Researcher: The target is UDP-3-O-[3-hydroxymyristoyl] glucosamine N-acyltransferase from Microbacteriaceae, possibly just one domain of it: MQKVYEDVESDAGEVTRYRKHGNGKGYVALKATAHATSEIVETAYVEPGAEIAAGVYIGAGSWIDRDAFVAAGAFIGSNVHIGRSASVGRSARIGSGSRIGDGVRVADGVRIPRDSVVQDDVLGEVARAA

The starting binder is a nanobody, numbered sequentially rather than by an antibody scheme: QVQLQESGGGLVQAGGSLRLSCAAAGRTDSIFRMGWFRQAPGKEREFVGTMNLKYGITYYADSVKGRFIISRDNAKNTVYLQMNSLKPEDTAVYYCAALVPDDDGYDATDYWGQGTQVTVSS

Where does it sit?

Modeller: It lies across target loops bearing the aromatics Tyr57 and Phe75, several glycines and serines, and Arg90, Arg93, Arg111 and Arg114. Every structure and outcome here is computed, and none is measured. Each variant is compared with the parent, the best design so far.

Researcher: In the binder's CDR3, Pro101 and Ala108 touch target Phe75, Ala108's backbone bonds to Arg93, and Tyr106 rests on Ser78 and Ser96, with backbone hydrogen bonds to both. Is P101R/Y106A/A108L predicted to give the target a stronger partner?

Modeller: No, a weaker one. It has no reliable placement on the target. Crowding near Phe75 is possible, but the mutations cannot be judged separately.

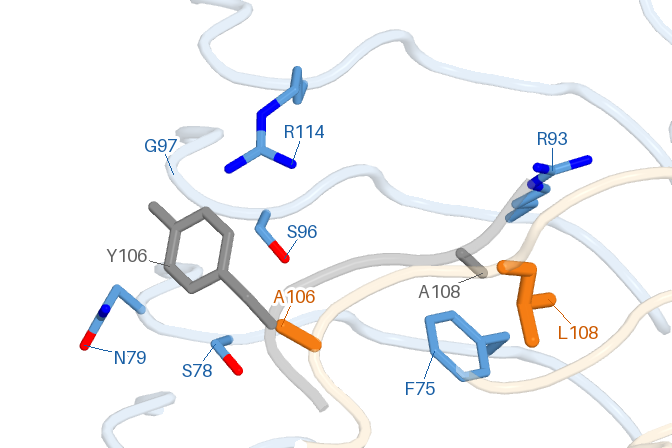
Y106A and A108L near target Phe75, Ser78, Arg93 and Ser96, with old side chains gray, new ones orange and target residues blue. In every panel, a dashed line is a polar contact in that particular model; some don't hold up in repeat predictions, and the text doesn't count them.

Researcher: Binder Phe32, in CDR1, lies against target Tyr57 and Phe75, while Thr109 in CDR3 has no lasting contact. Should F32Y/T109P bind worse than the parent?

Modeller: Yes, far worse by prediction, with no dependable binding position. The hydroxyl might fit badly among the rings, or proline might distort CDR3.

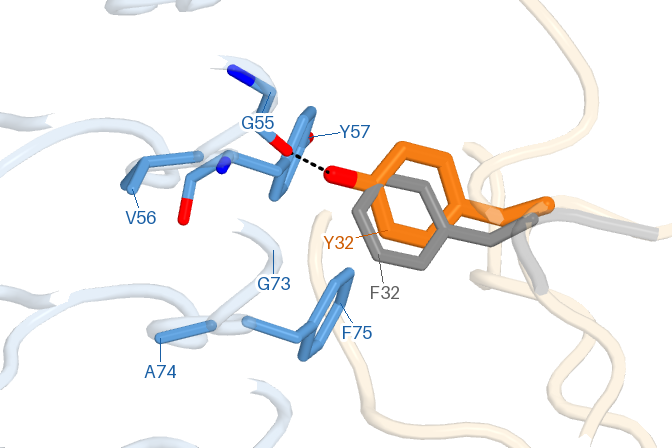
F32Y beside target Tyr57, Gly73 and Phe75.

Researcher: Binder Asp29, in CDR1, makes no regular contact. Might D29S be expected to bind more poorly?

Modeller: No, binding should be similar. Serine also stays off the target, so this charge seems dispensable.

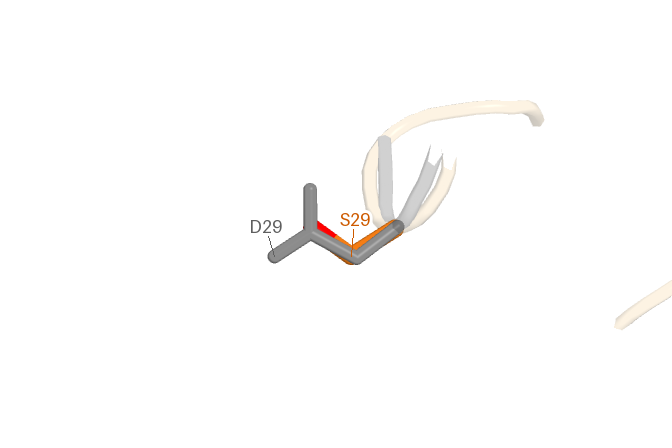
D29S, with no target residue close enough to draw.

Researcher: Binder Tyr106 meets target Ser78 and Ser96 through both backbone and packing. Does Y106S make a stronger predicted partner?

Modeller: No, an equivalent one. Serine keeps a backbone bond to Ser96 but loses Ser78. Binder Thr50 and Gly105 lose hydrogen bonds, while Arg33, Phe37 and Ala97 reach target Ala130, perhaps compensating.

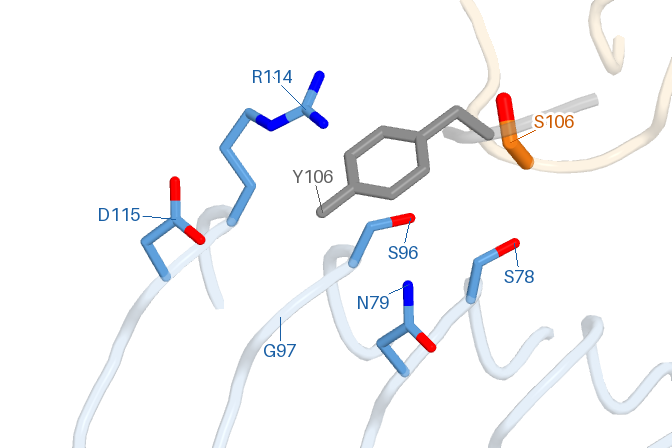
Y106S near target Ser78, Ser96 and Arg114.

Researcher: Binder Ser30, in CDR1, has no steady contact, and Asn52 in CDR2 only grazes target Gly55. Should S30N/N52H bind worse?

Modeller: No, it should bind better, and it becomes the parent. Asn30 stays clear, while His52 settles against Gly55. Binder Asp107 gains packing with target Arg114, though Thr50 and Gly105 lose hydrogen bonds. A flat ring plausibly suits glycine's exposed backbone, but neither mutation is tested alone.

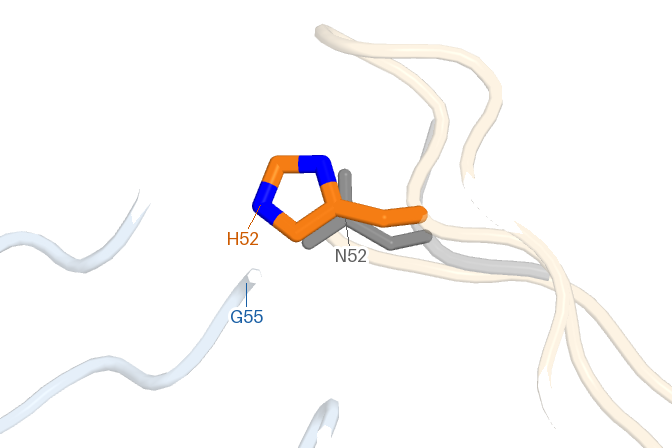
N52H beside target Gly55.

Researcher: In this parent, binder Pro101 has no consistent contact. Might P101M be expected to bind more poorly?

Modeller: No, binding should be similar, so the parent stays. Methionine reaches target Tyr57 and Phe75, and binder Gly105 gains a backbone bond to Tyr57. The contacts don't explain the lack of benefit.

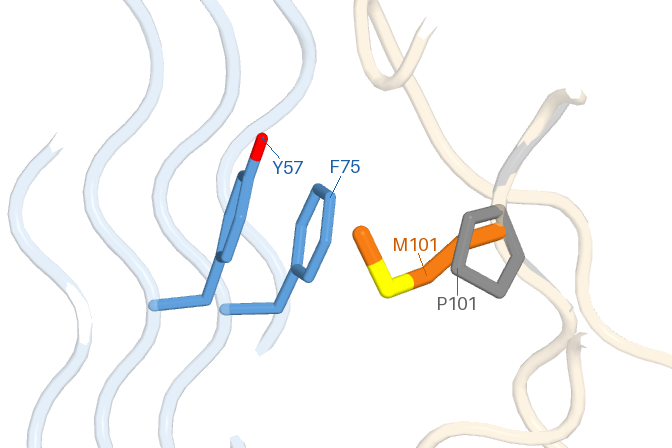
P101M near target Tyr57 and Phe75.

Researcher: Binder His52 rests on target Gly55. Would H52F give a stronger partner in the model?

Modeller: No, a weaker one. Phenylalanine meets target Gly73 instead, and the binder shifts. It gains contacts with Ala130, but its framework residues Phe37 and Phe47 lose contacts with target Gly109, Ser91 and Asp108. A larger, wholly nonpolar ring may fit poorly beside Gly55.

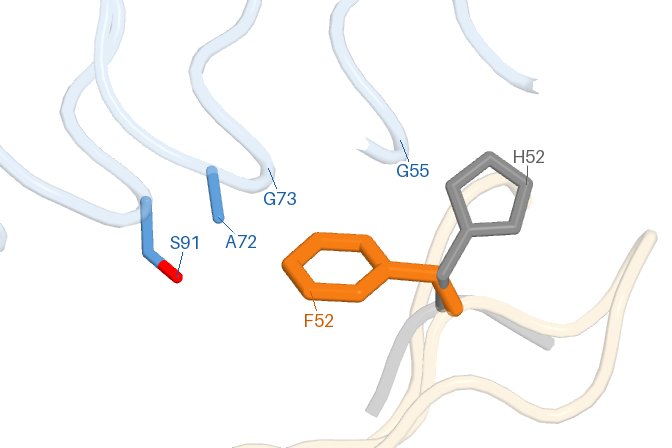
H52F among target Gly55, Ala72, Gly73 and Ser91.

Researcher: Binder Asp110, in CDR3, forms salt bridges with target Arg93 and Arg111. Should D110W bind worse?

Modeller: Yes, far worse, by a prediction that finds no convincing placement. Tryptophan probably forces bulk between the arginines while removing the negative charge that offsets them.

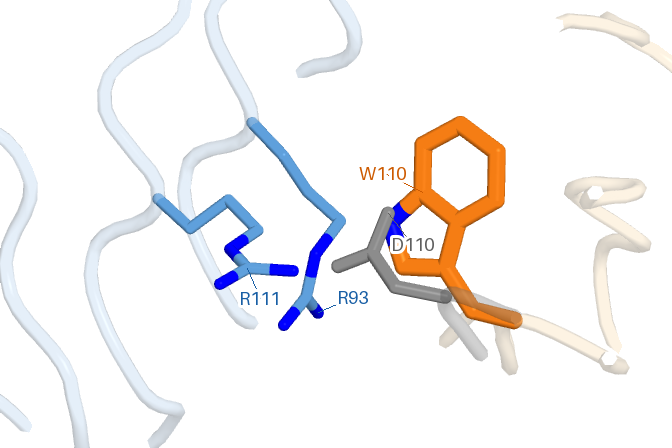
D110W beside target Arg93 and Arg111.

Researcher: Binder Tyr59, in CDR2, bonds to the backbone of target Ala54 and covers Ala72 and Gly73. Leu99 in CDR3 touches Phe75 and Arg93, and Tyr106 meets Ser78, Ser96 and Arg114. Might Y59D/L99N/Y106R be expected to bind more poorly?

Modeller: Yes, much poorer binding is expected, and the binder's position is uncertain. Lost nonpolar packing or a positive charge near Arg114 could each be responsible.

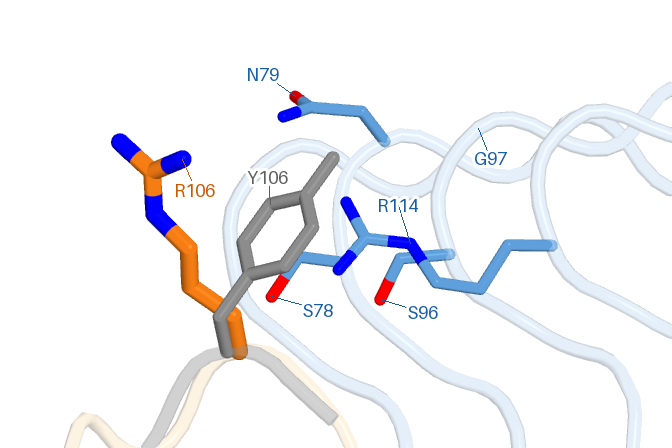
Y106R near target Ser78, Ser96 and Arg114.

Researcher: Binder Arg33, in CDR1, touches target Ser91 and bonds to the backbones of Gly73 and Ser91. Is R33S predicted to make a stronger partner?

Modeller: Yes, a much stronger one, and it is the new parent. Serine has no steady contact. Binder Thr50 regains its bond to Ser91 and Glu44 touches target Gly124, while Asp110 loses its bridge to Arg93. A long, positive side chain near the target's arginines probably costs more than its hydrogen bonds repay.

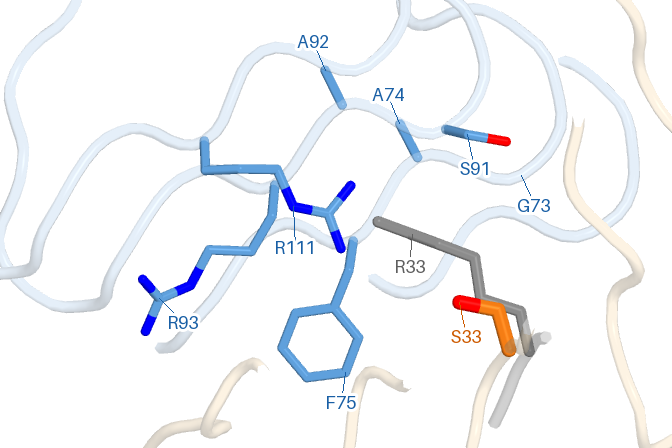
R33S near target Gly73, Ser91, Arg93 and Arg111.

Researcher: Binder Tyr55, in CDR2, leans on target Thr37. Should Y55I bind worse?

Modeller: No, predicted binding is about the same. Isoleucine still meets Thr37, so a ring seems unnecessary. Binder Glu44 loses target Gly124, and Tyr59 its bond to Ala54, at little apparent cost.

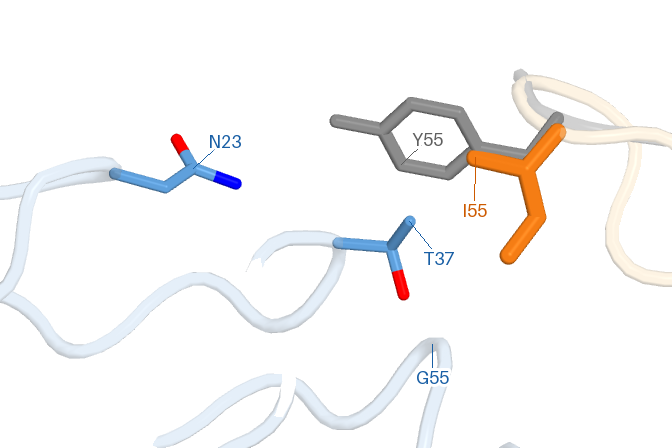
Y55I near target Asn23, Thr37 and Gly55.

Researcher: Binder Tyr55 still touches target Thr37, and Asp110 pairs with Arg111. Might Y55H/D110G be expected to bind more poorly?

Modeller: Yes, far poorer binding is expected, with no trustworthy arrangement of the complex. Given D110W, losing the aspartate is the likelier cause, though histidine may contribute.

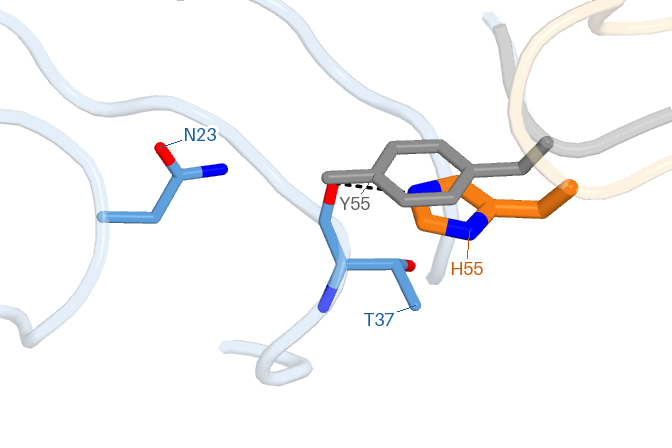
Y55H near target Asn23 and Thr37.

Researcher: Binder Pro101 now just brushes target Phe75. Does P101M give a stronger predicted partner than this parent?

Modeller: Yes, a stronger one, and it is carried forward. Methionine again lies against Tyr57 and Phe75, whose rings suit a flexible, nonpolar side chain. The same mutation was neutral before R33S, so its value seems to depend on the surrounding binder.

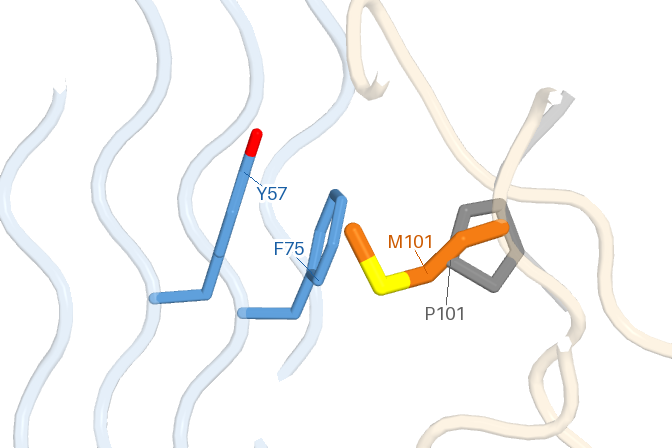
P101M beside target Tyr57 and Phe75.

Researcher: The backbone of binder Gly105, in CDR3, bonds to target Tyr57. Should G105S bind worse?

Modeller: Yes, it is predicted to be worse. That bond survives and binder Asp110 gains packing with target Arg111, but Asp107 loses packing with Arg114, and Glu44 approaches the like-charged target Glu125. The loop may need glycine's flexibility.

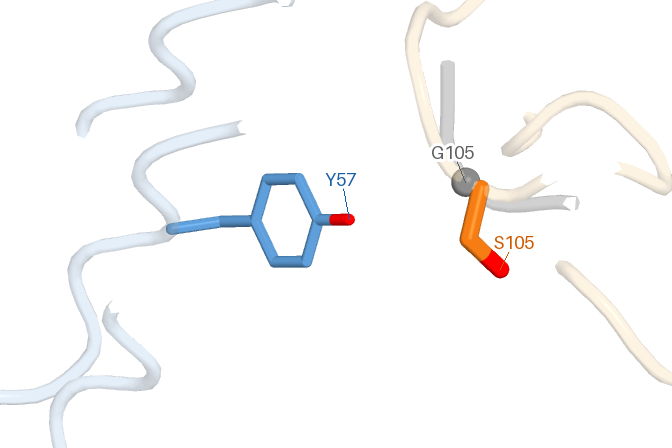
G105S beside target Tyr57.

Researcher: Binder His52 now both touches target Gly55 and bonds to its backbone. Might H52Q be expected to bind more poorly?

Modeller: No, binding should be similar. Glutamine keeps the packing without the bond. A polar side chain long enough to reach Gly55 seems sufficient, ring or not.

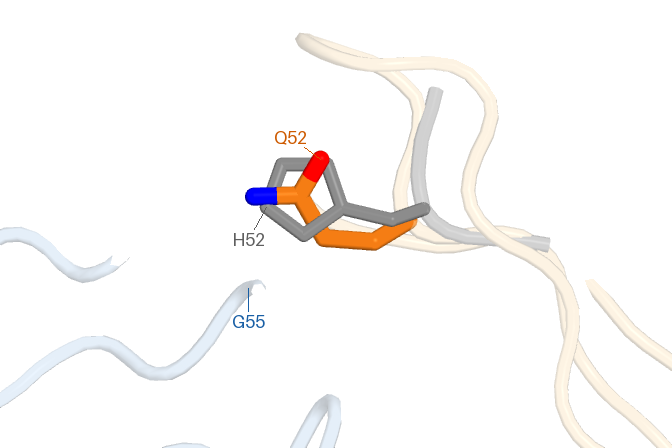
H52Q beside target Gly55.

Researcher: Binder Gly105 bonds to target Tyr57, and Asp110 bridges to Arg111. Would G105R/D110S make a stronger partner in the model?

Modeller: No, a weaker one. Arg105 keeps the bond, rests on Tyr57 and forms a salt bridge with target Glu39. Ser110 touches and hydrogen-bonds to Arg111, but without a charge. Binder Asp107 loses a bond to target Ser96 and packing with Arg114. Both positions have fared badly when changed alone, so either could outweigh the new bridge.

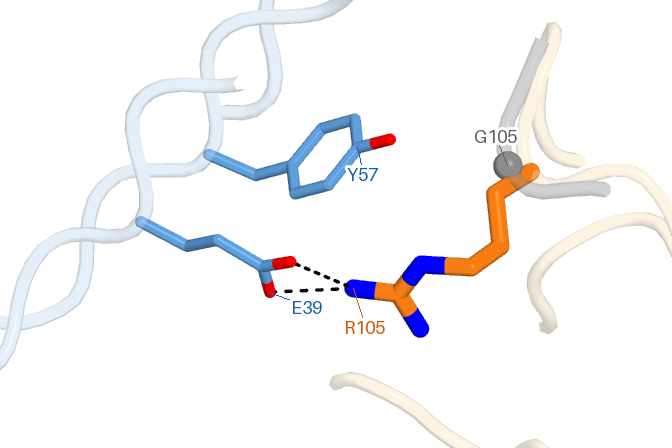
G105R near target Glu39 and Tyr57.

Researcher: Binder Leu53 and Thr58, in CDR2, have no lasting contacts, while Met101 lies against target Tyr57 and Phe75. Should L53M/T58A/M101Y bind worse?

Modeller: No, it should bind better, and it is kept. Met53 and Ala58 stay off the target, and Tyr101 meets both rings. Binder Phe32 gains target Gly73 and Ala74, while Gly105 loses its bond to Tyr57. Aromatic packing is a plausible reason, but the CDR2 mutations could help indirectly.

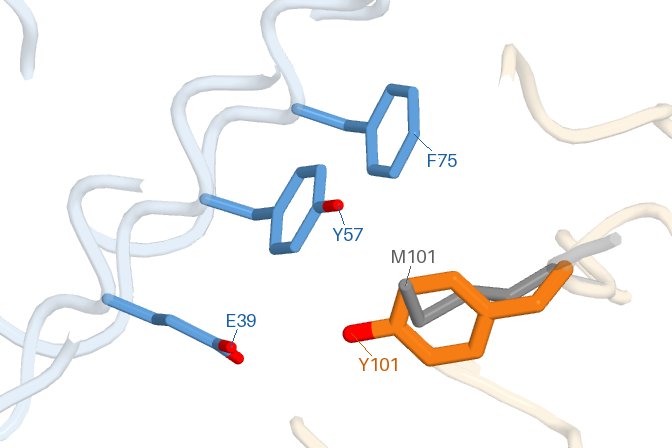
M101Y near target Glu39, Tyr57 and Phe75.

Researcher: Which design is best overall?

Modeller: That last variant, S30N/R33S/N52H/L53M/T58A/P101Y relative to the start. It has a confidently modelled interface and is predicted to bind far better than the starting design.

Its sequence is: QVQLQESGGGLVQAGGSLRLSCAAAGRTDNIFSMGWFRQAPGKEREFVGTMHMKYGIAYYADSVKGRFIISRDNAKNTVYLQMNSLKPEDTAVYYCAALVYDDDGYDATDYWGQGTQVTVSS

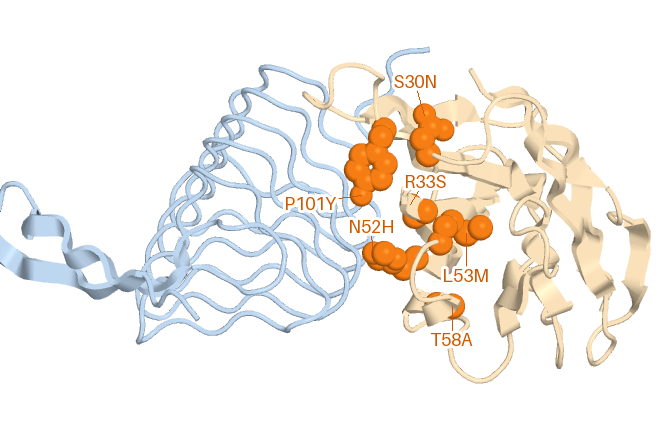
The final complex, with the target pale blue, the binder pale orange and side chains that differ from the start as orange spheres.

Researcher: What does this target want from a binder?

Modeller: The predictions favor nonpolar cover for target Tyr57 and Phe75, supplied by binder Phe32, Leu99, Ala108 and a tyrosine or methionine at 101. They favor acids facing the arginines: binder Asp110 with Arg111, Asp107 with Arg93 and Arg114, and Asp62 with Arg90, although only Asp110 is probed by mutation. Binder Phe37, Phe47, Thr50 and Tyr59 complete the modelled interface, also without individual tests.

They also favor a small serine at binder position 33, histidine or glutamine at 52, and glycine at 105. Positions 29, 55 and 106 tolerate serine, isoleucine and serine respectively. The changes they argue against are restoring Arg33, putting phenylalanine at 52, adding a side chain at 105 and replacing Asp110.